Side-chain substitutions in a nanobody designed against a Bacillales CDI immunity protein

Target, a CDI immunity protein domain-containing protein from Bacillales, or possibly one domain of it: MSEEVFIIEEFSEKVELMRLYYKIIGDGKFMEAIENFKNKQGFGIDPVCCIFANEYQPGEEGYFGETGVNFSIQPPMAEVEENAIVDENVFFQYLTEAGEDYLTRRPQDRTRVEVSLKELKEILNLS

Starting nanobody (VHH): QVQLQESGGGLVQAGGSLRLSCAASGSLSSFDLVGWYRQAPGKEREQVAGIFSTGYTFYADSVKGRFTISRDNDTVYLQMNSLKPEDTAVYYCAASNGYRGYYGSSIQYWGQGTQVTVSS

Folding the sequences together gives this model.
């Protein structure tokens, strides 16, 4: 782990990191990621991860609070560890965007994606 | 299990080039990330490049612009150009799968390493 950690403050930069995450995990892992998210479990590929707040205990390295989702990128892929912490509403908004992008390439999965996202929305208690 | 084998190391003069190859006993296409690491005498092992199964690549700043990672089905390559004496190290191939949840499911496999020596 890098000695230096950076918390992204600009919303547009958070969006860029979230979009990069979905690009890196790719279409082959997209549905698996959603299934992990439905269990409030993170998913990623070592230097680029999505992690829910409930996966940490207070005082643990990486803890970022009681709620939210952290999209992180580690060195050397980034110069220093970067973290994009968003609330679950923002997380779901950009997951939905990634889902629509996925469906442009895999339209046959529309029902499966829509059902999984609806279930996730309920699990996250989003209005 | 999966065994990784590096090749292509050797002695080269500064400014020269080498191409390293990493092959697996199984298929490298089953891994989410394949990367190259290096360790110089008395230093910590460091990652110099990686390639995701999606084709996305990244590089350490110290090699950016000089090294290029690439892959075909079962082989990952590291093209090393404009070599410097500071690039002298044992180079290792490593392959890993994704992280899932808080416990992580990342499994990493390492090659035995190949020596690269850059003389001035």
């Amino acid at each position: 782990m890098s000695e230096e950690v950076f918390i992204i403050e600009e919303f547009s930069e958070k969006v860029e990191l979230m979009r990069l995450y979905y690009k890196i995990i790719g279409d082959g892992k997209f549905m698996e990621a959603i299934e992990n998210f439905k269990n409030k479990q993170g998913f990623g590929i070592d230097p680029v991860c999505c992690i829910f707040a409930n996966e940490y205990q207070p005082g643990e390295e990486g803890y970022f609070g009681e709620t939210g989702v952290n999209f992180s990128i580690q060195p050397p892929m980034a110069e220093v560890e970067e973290n994009a912490i968003v609330d679950e509403n923002v997380f779901f908004q950009y997951l939905t965007e990634a889902g629509e992008d996925y469906l442009t390439r895999r339209p046959q999965d529309r029902t499966r994606v829509e059902v999984s996202l609806k279930e996730l929305k309920e699990i996250l208690n989003l209005s | 299990q999966v065994q990784l084998q590096e090749s292509g190391g050797g002695l080269v003069q500064a400014g020269g080039s080498l191409r390293l190859s990493c092959a697996a006993s199984g298929s490298l296409s089953s891994f989410d990330l394949v990367g190259w690491y290096r360790q110089a005498p008395g230093k910590e092992r460091e990652q110099v490049a990686g390639i995701f199964s999606t084709g996305y690549t990244f590089y350490a700043d110290s090699v950016k612009g000089r090294f290029t990672i690439s892959r075909d089905n079962d082989t990952v390559y590291l093209q090393m150009n404009s070599l410097k004496p500071e690039d002298t190290a044992v180079y290792y191939c490593a392959a890993s799968n994704g992280y899932r949840g808080y416990y992580g499911s990342s499994i990493q496999y390492w090659g035995q390493g190949t020596q690269v020596t850059v003389s001035s």

The site comprised helical target residues (including K23, I24, E32 and E55), a strand from F43 to D46, and loop residues such as K29, G42, P47, E60, P76 and M77. The starting binder set CDR2 against a hydrophobic patch of target I24, I45, P47, P76 and M77, while its CDR3 backbone hydrogen-bonded to target G42 and G44. Both chains were numbered sequentially, without an antibody scheme.

None of these binders was made or assayed; all structures and binding effects were predicted. Each trial altered the best design so far, termed the template, and was compared with it.

In trial 1, F to V at position 52 (CDR2) with G to R at position 98 (CDR3) left the binder on par with the template in predicted binding. V52 kept target I24 and I45 but lost P47 and M77, while R98 lay against target D46. The pose shifted, and binder D32 traded its salt bridge with target K29 for a hydrogen bond to the D46 backbone. Gains may have offset losses, and the starting design remained the template.

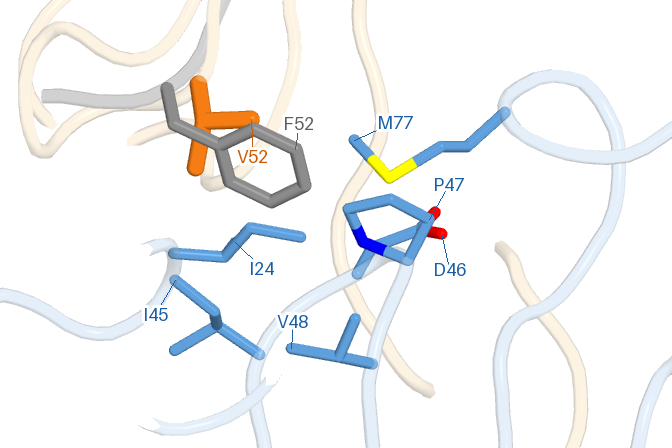
F to V at position 52 near target I24, I45, P47 and M77, with the old side chain gray, the new one orange and target residues blue. The close-ups each come from a single predicted structure, whose polar contacts are dashed; the description keeps to bonds found in a majority of the models.

In trial 2, Y to E at position 99 (CDR3) was expected to improve binding. Both residues formed the same backbone hydrogen bond with target G44. Elsewhere, binder Y102 loosened from target E55, and binder S106 lost its hydrogen bond to target D46. These contacts did not explain the gain. The variant became the template.

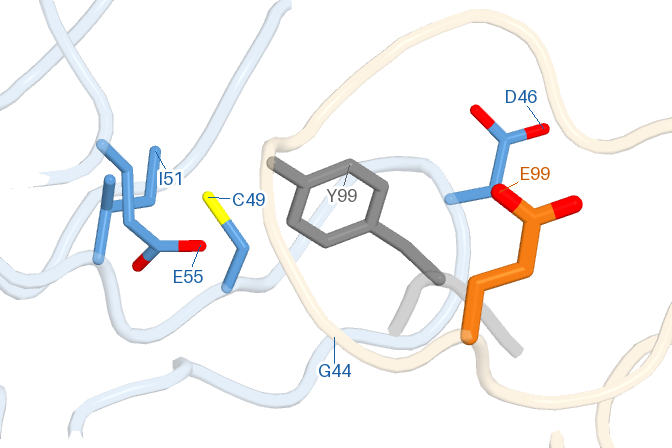
Y to E at position 99 near target G44, D46 and C49.

In trial 3, the variant with L to F at position 33 (CDR1) and T to E at position 54 (CDR2) was predicted to be a much weaker binder. It could not be placed reliably on the target. L33 had only grazed target I45, D46 and P47, whereas T54 had touched target I24 and hydrogen-bonded to its backbone. A glutamate cannot donate that bond as a hydroxyl does, and the ring at 33 may have been too bulky, but the effects were not separated.

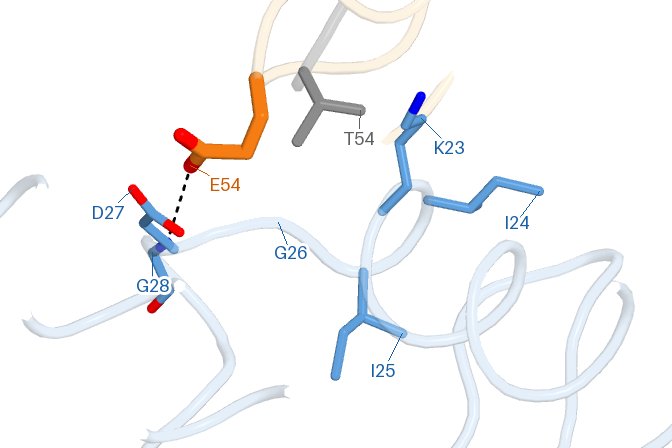
T to E at position 54 near target K23, I24 and I25.

In trial 4, F to V at position 58 (CDR2) made the binder far inferior to the template in modelled binding. F58 had rested against target P47, P76 and M77, and without it no dependable pose emerged. Aromatic faces stack well against proline rings, and valine was probably too short to cover these residues.

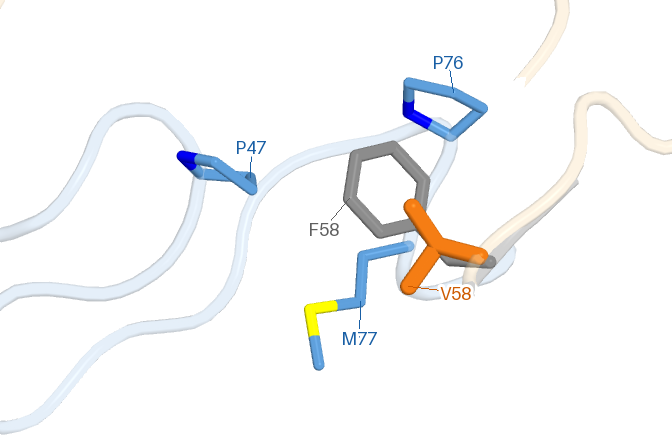
F to V at position 58, overlaid on the template's pose, with target P47, P76 and M77.

In trial 5, G to A at position 101 with Y to T at position 103, both in CDR3, was expected to leave binding about as it was. A101 gave up the backbone hydrogen bond to target G42 but nestled against G42, F43, C49 and I51. T103 lost the tyrosine's contacts with target C49, I51 and Q74, while binder R100 gained a salt bridge with target E55. The new methyl group may have partly replaced the ring. The template was kept.

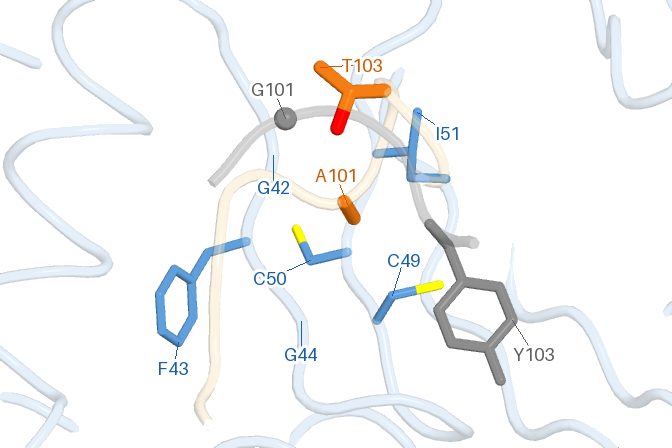
G to A at position 101 and Y to T at position 103 near target G42, F43, C49 and I51, with the old binder overlaid on the new pose.

In trial 6, the variant with F to W at position 58 and E to Y at position 99 was computed to bind much more weakly. No trustworthy pose was found to show whether the contacts of 58 with target P47, P76 and M77, or of 99 with G44, survived. Since the starting design had accommodated Y99, the larger tryptophan ring was the likelier cause, although it was not tried alone.

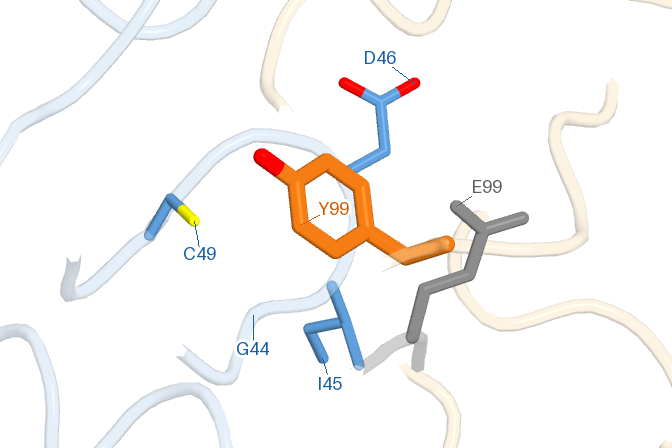
E to Y at position 99 near target G44, I45 and D46.

In trial 7, F to I at position 58 with S to Y at position 106 (CDR3) left the binder far below the template in predicted binding. The placement of the variant was uncertain. S106 had only skirted target D46. Isoleucine, branched like valine, plausibly failed to replace the flat ring against the target prolines, though the added bulk at 106 could also have contributed.

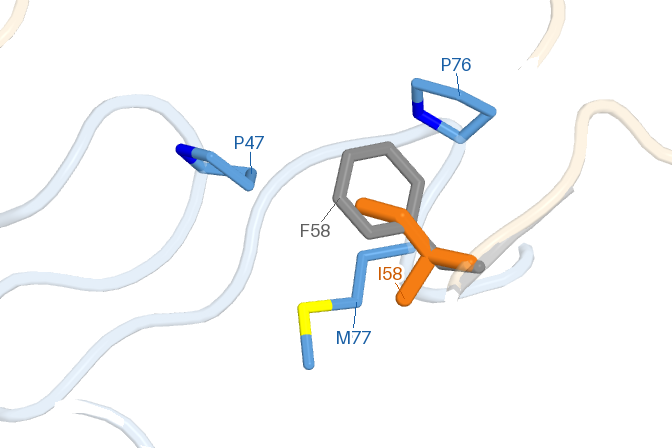
F to I at position 58, overlaid on the template's pose, with target P47, P76 and M77.

In trial 8, Y to K at position 59 (CDR2) with R to E at position 100 (CDR3) was expected to weaken binding sharply. No convincing complex resulted. In the template, Y59 had made only glancing contact with target P76, and R100 with target N36 and Q41 to F43. However, R100 had formed a salt bridge with target E32 in the starting design, so a glutamate there might have been repelled. The role of K59 was unresolved.

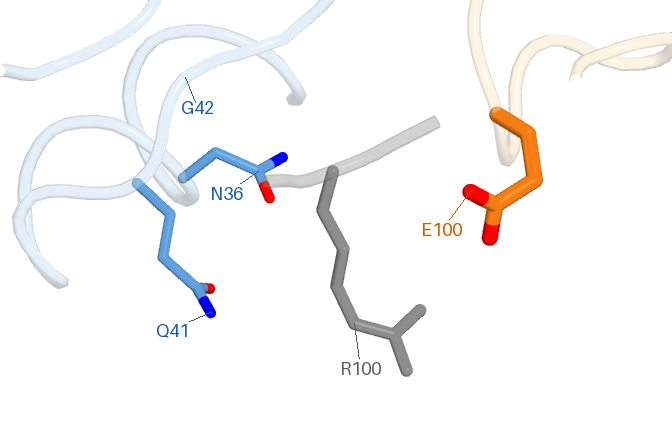
R to E at position 100, overlaid on the template's pose, with target N36, Q41 and G42.

In trial 9, the variant with R to D at position 100 and Y to H at position 103 was predicted to be a far weaker binder. Its pose was again unreliable. Y103 had leaned on target C49, I51 and Q74, but trial 5 had tolerated the loss of those contacts. This pointed, without proof, to the second acidic replacement of R100, a position within reach of target glutamates.

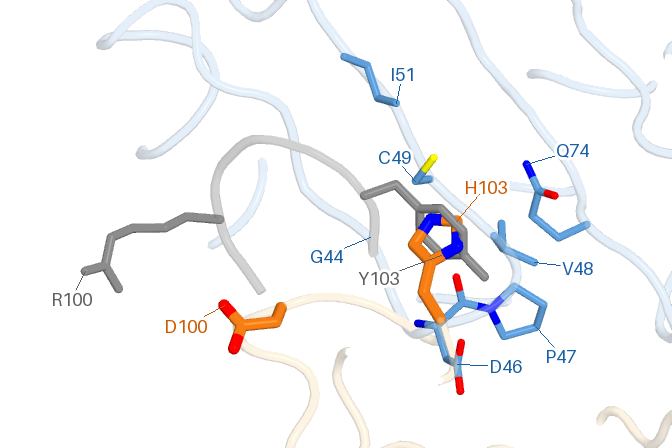
R to D at position 100 and Y to H at position 103, overlaid on the template's pose, with target G44, C49, I51 and Q74.

In trial 10, Y to G at position 103 with G to D at position 104 (CDR3) put the binder level with the template in modelled binding. Neither new residue held a lasting target contact, so the packing of Y103 against target C49, I51 and Q74 disappeared. Binder F52 also slipped off target P47. The ring at 103 again appeared dispensable, and the template was unchanged.

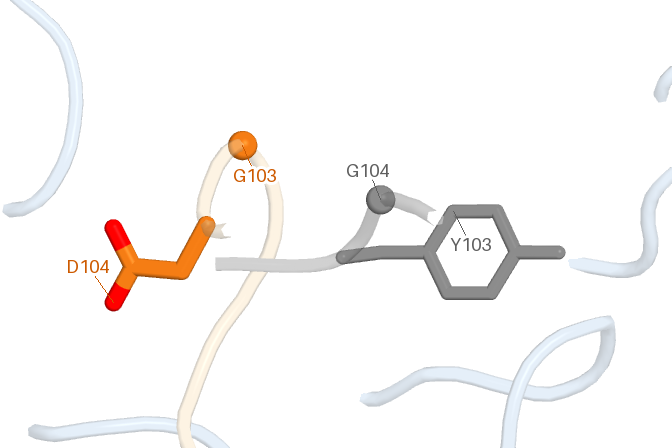
Y to G at position 103 and G to D at position 104, with the old binder overlaid on the new pose and no target residue near enough to draw.

In trial 11, Y to I at position 56 (CDR2) with Y to R at position 102 (CDR3) was expected to strengthen binding. I56 kept the tyrosine's contacts with target K23 and I24 but not L20, and binder T54 no longer packed against I24. Whereas Y102 had only brushed target E55, R102 lay along target E55 and Y56, hydrogen-bonded with E55 and formed a salt bridge with target E60. A long cationic side chain suited this acidic patch, though its share of the gain was not isolated. Both substitutions entered the template.

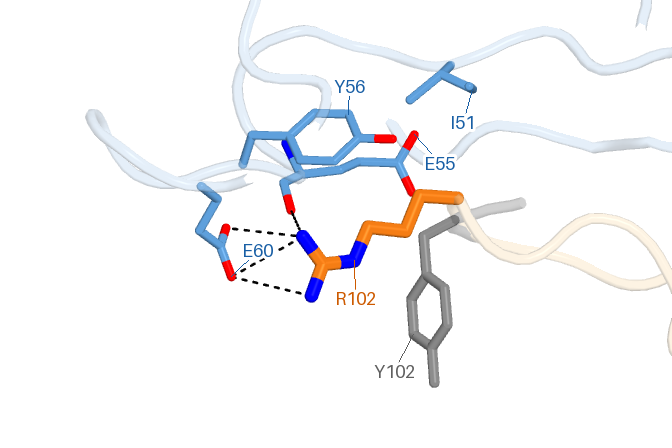
Y to R at position 102 near target I51, E55, Y56 and E60.

In trial 12, the variant with F to M at position 52 and E to V at position 99 was computed to be a much poorer binder. M52 retained target I24 and I45 but lost P47 and M77. V99 preserved the backbone bond to target G44, and binder L33 gained contact with target D46. Reduced coverage of the hydrophobic patch may have mattered, but V52 had lost the same contacts in trial 1 without a net penalty, so the cause remained uncertain.

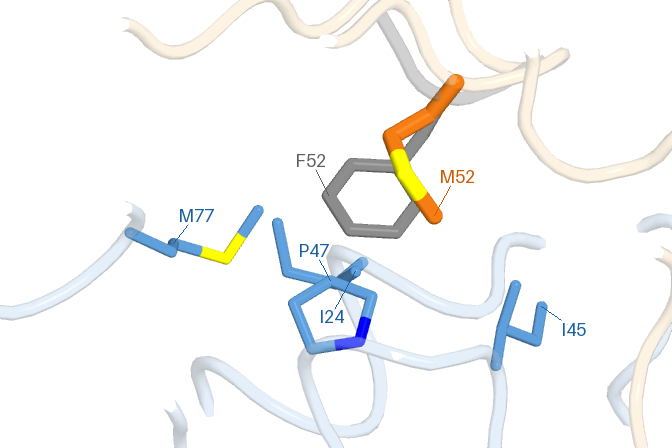
F to M at position 52 near target I24, I45, P47 and M77.

In trial 13, D to I at position 32 (CDR1) with F to Y at position 52 made the binder greatly inferior to the template in predicted binding. I32 still touched target K29 and I45 but could not form the salt bridge with K29. Y52 hydrogen-bonded to the target D46 backbone and lost P47. Either removing the charge pair or adding a hydroxyl to a largely hydrophobic patch could have been responsible.

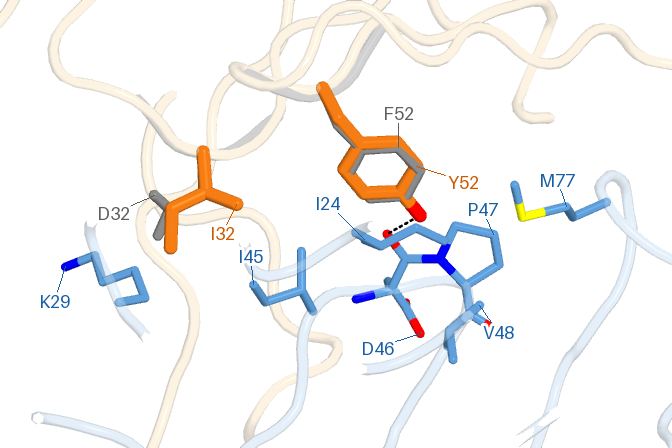
D to I at position 32 and F to Y at position 52 near target K29, I45, D46 and P47.

In trial 14, R to H at position 102 with G to Q at position 104 was expected to have little effect on binding. H102 stayed against target E55 and Y56, kept one hydrogen bond with E55, and replaced the salt bridge to target E60 with a hydrogen bond. Q104 made no persistent contact. A polar partner for E60 thus seemed sufficient without a full charge. The template kept R102 and G104.

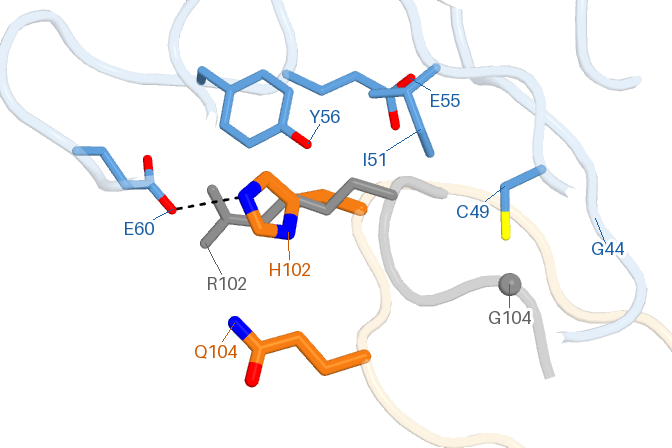
R to H at position 102 and G to Q at position 104 near target E55, Y56 and E60.

In trial 15, the variant with F to L at position 58 was modelled as a far weaker binder. L58 reached target P47 and M77 but not P76. Binder F52 lost target M77 and binder I56 lost target I24, and new contacts from binder Q47 and A60 apparently did not compensate. Hydrophobicity alone seemed insufficient at 58, where the ring may also have helped seat the rest of CDR2.

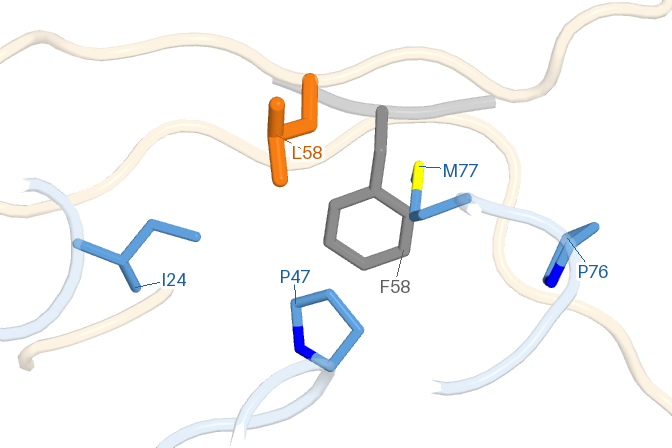
F to L at position 58 near target P47, P76 and M77.

In trial 16, F to L at position 58 with G to P at position 98 left the binder much worse than the template in predicted binding. This time no reliable pose was obtained. Leucine alone had already been costly. G98 had lain at the edge of target F43 to I45, and a rigid proline may additionally have distorted CDR3 beside that strand.

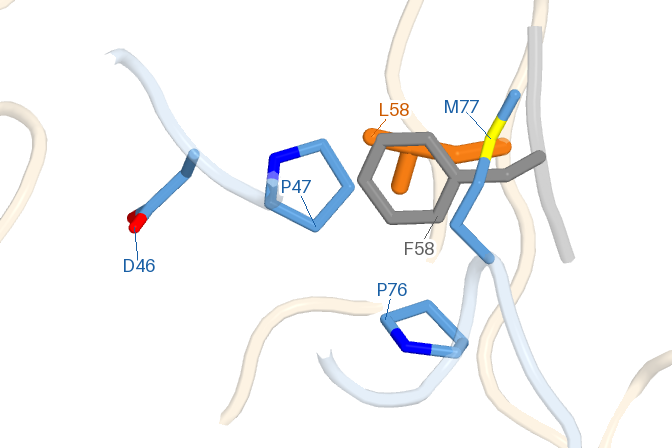
F to L at position 58 near target D46, P47, P76 and M77.

In trial 17, G to A at position 98 with E to S at position 99 was expected to improve binding. A98 made a nonpolar contact with target F43, which glycine had only grazed. S99 kept the backbone bond to target G44, while binder R102 lost its hydrogen bond to the target E55 backbone. The added methyl group or the removal of a negative charge near an acidic surface might have helped, but neither was tested alone. Both substitutions were kept.

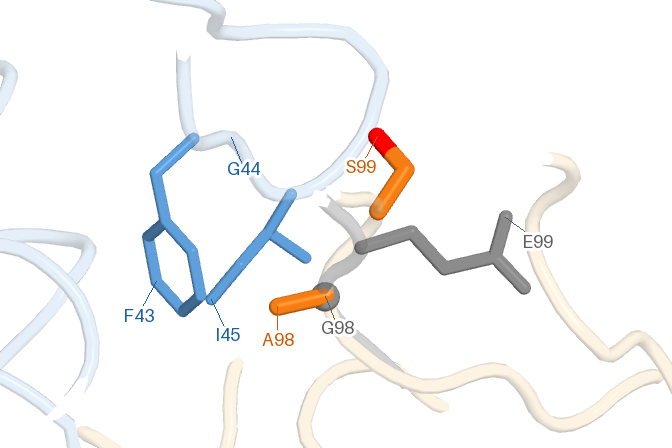
G to A at position 98 and E to S at position 99 near target F43, G44 and I45.

The trial 17 variant was the best overall, with a confidently modelled interface and predicted binding far stronger than at the start. It differed from the starting design by Y to I at position 56, G to A at position 98, Y to S at position 99 and Y to R at position 102.

Final sequence: QVQLQESGGGLVQAGGSLRLSCAASGSLSSFDLVGWYRQAPGKEREQVAGIFSTGITFYADSVKGRFTISRDNDTVYLQMNSLKPEDTAVYYCAASNASRGRYGSSIQYWGQGTQVTVSS

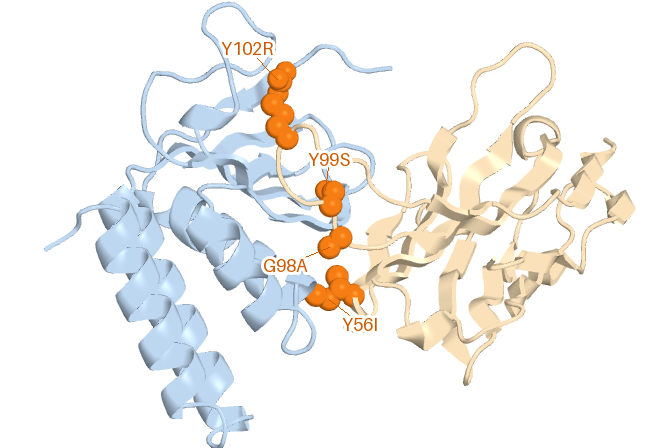
The final complex, with the target pale blue, the binder pale orange and side chains that differ from the start as orange spheres.

The predictions most clearly favored phenylalanine at binder position 58, against target P47, P76 and M77. Valine and leucine each fared badly alone, as did pairs containing isoleucine or tryptophan. Phenylalanine at 52 and isoleucine at 56 completed the hydrophobic contact around target I24. In CDR3, the favored design had small residues at 98 and 99, with the backbones of 99 and 101 bonded to target G44 and G42. Its charges complemented the target's: D32 met target K29, R100 met target E32, and R102 met target E60, where histidine also served. Positions 103 and 104 were comparatively permissive. Beyond replacing F58, the predictions argued against an acidic residue at 100 and, more tentatively, against replacing D32 or T54, methionine or tyrosine at 52, or bulk at 33, all of which were tried only in pairs.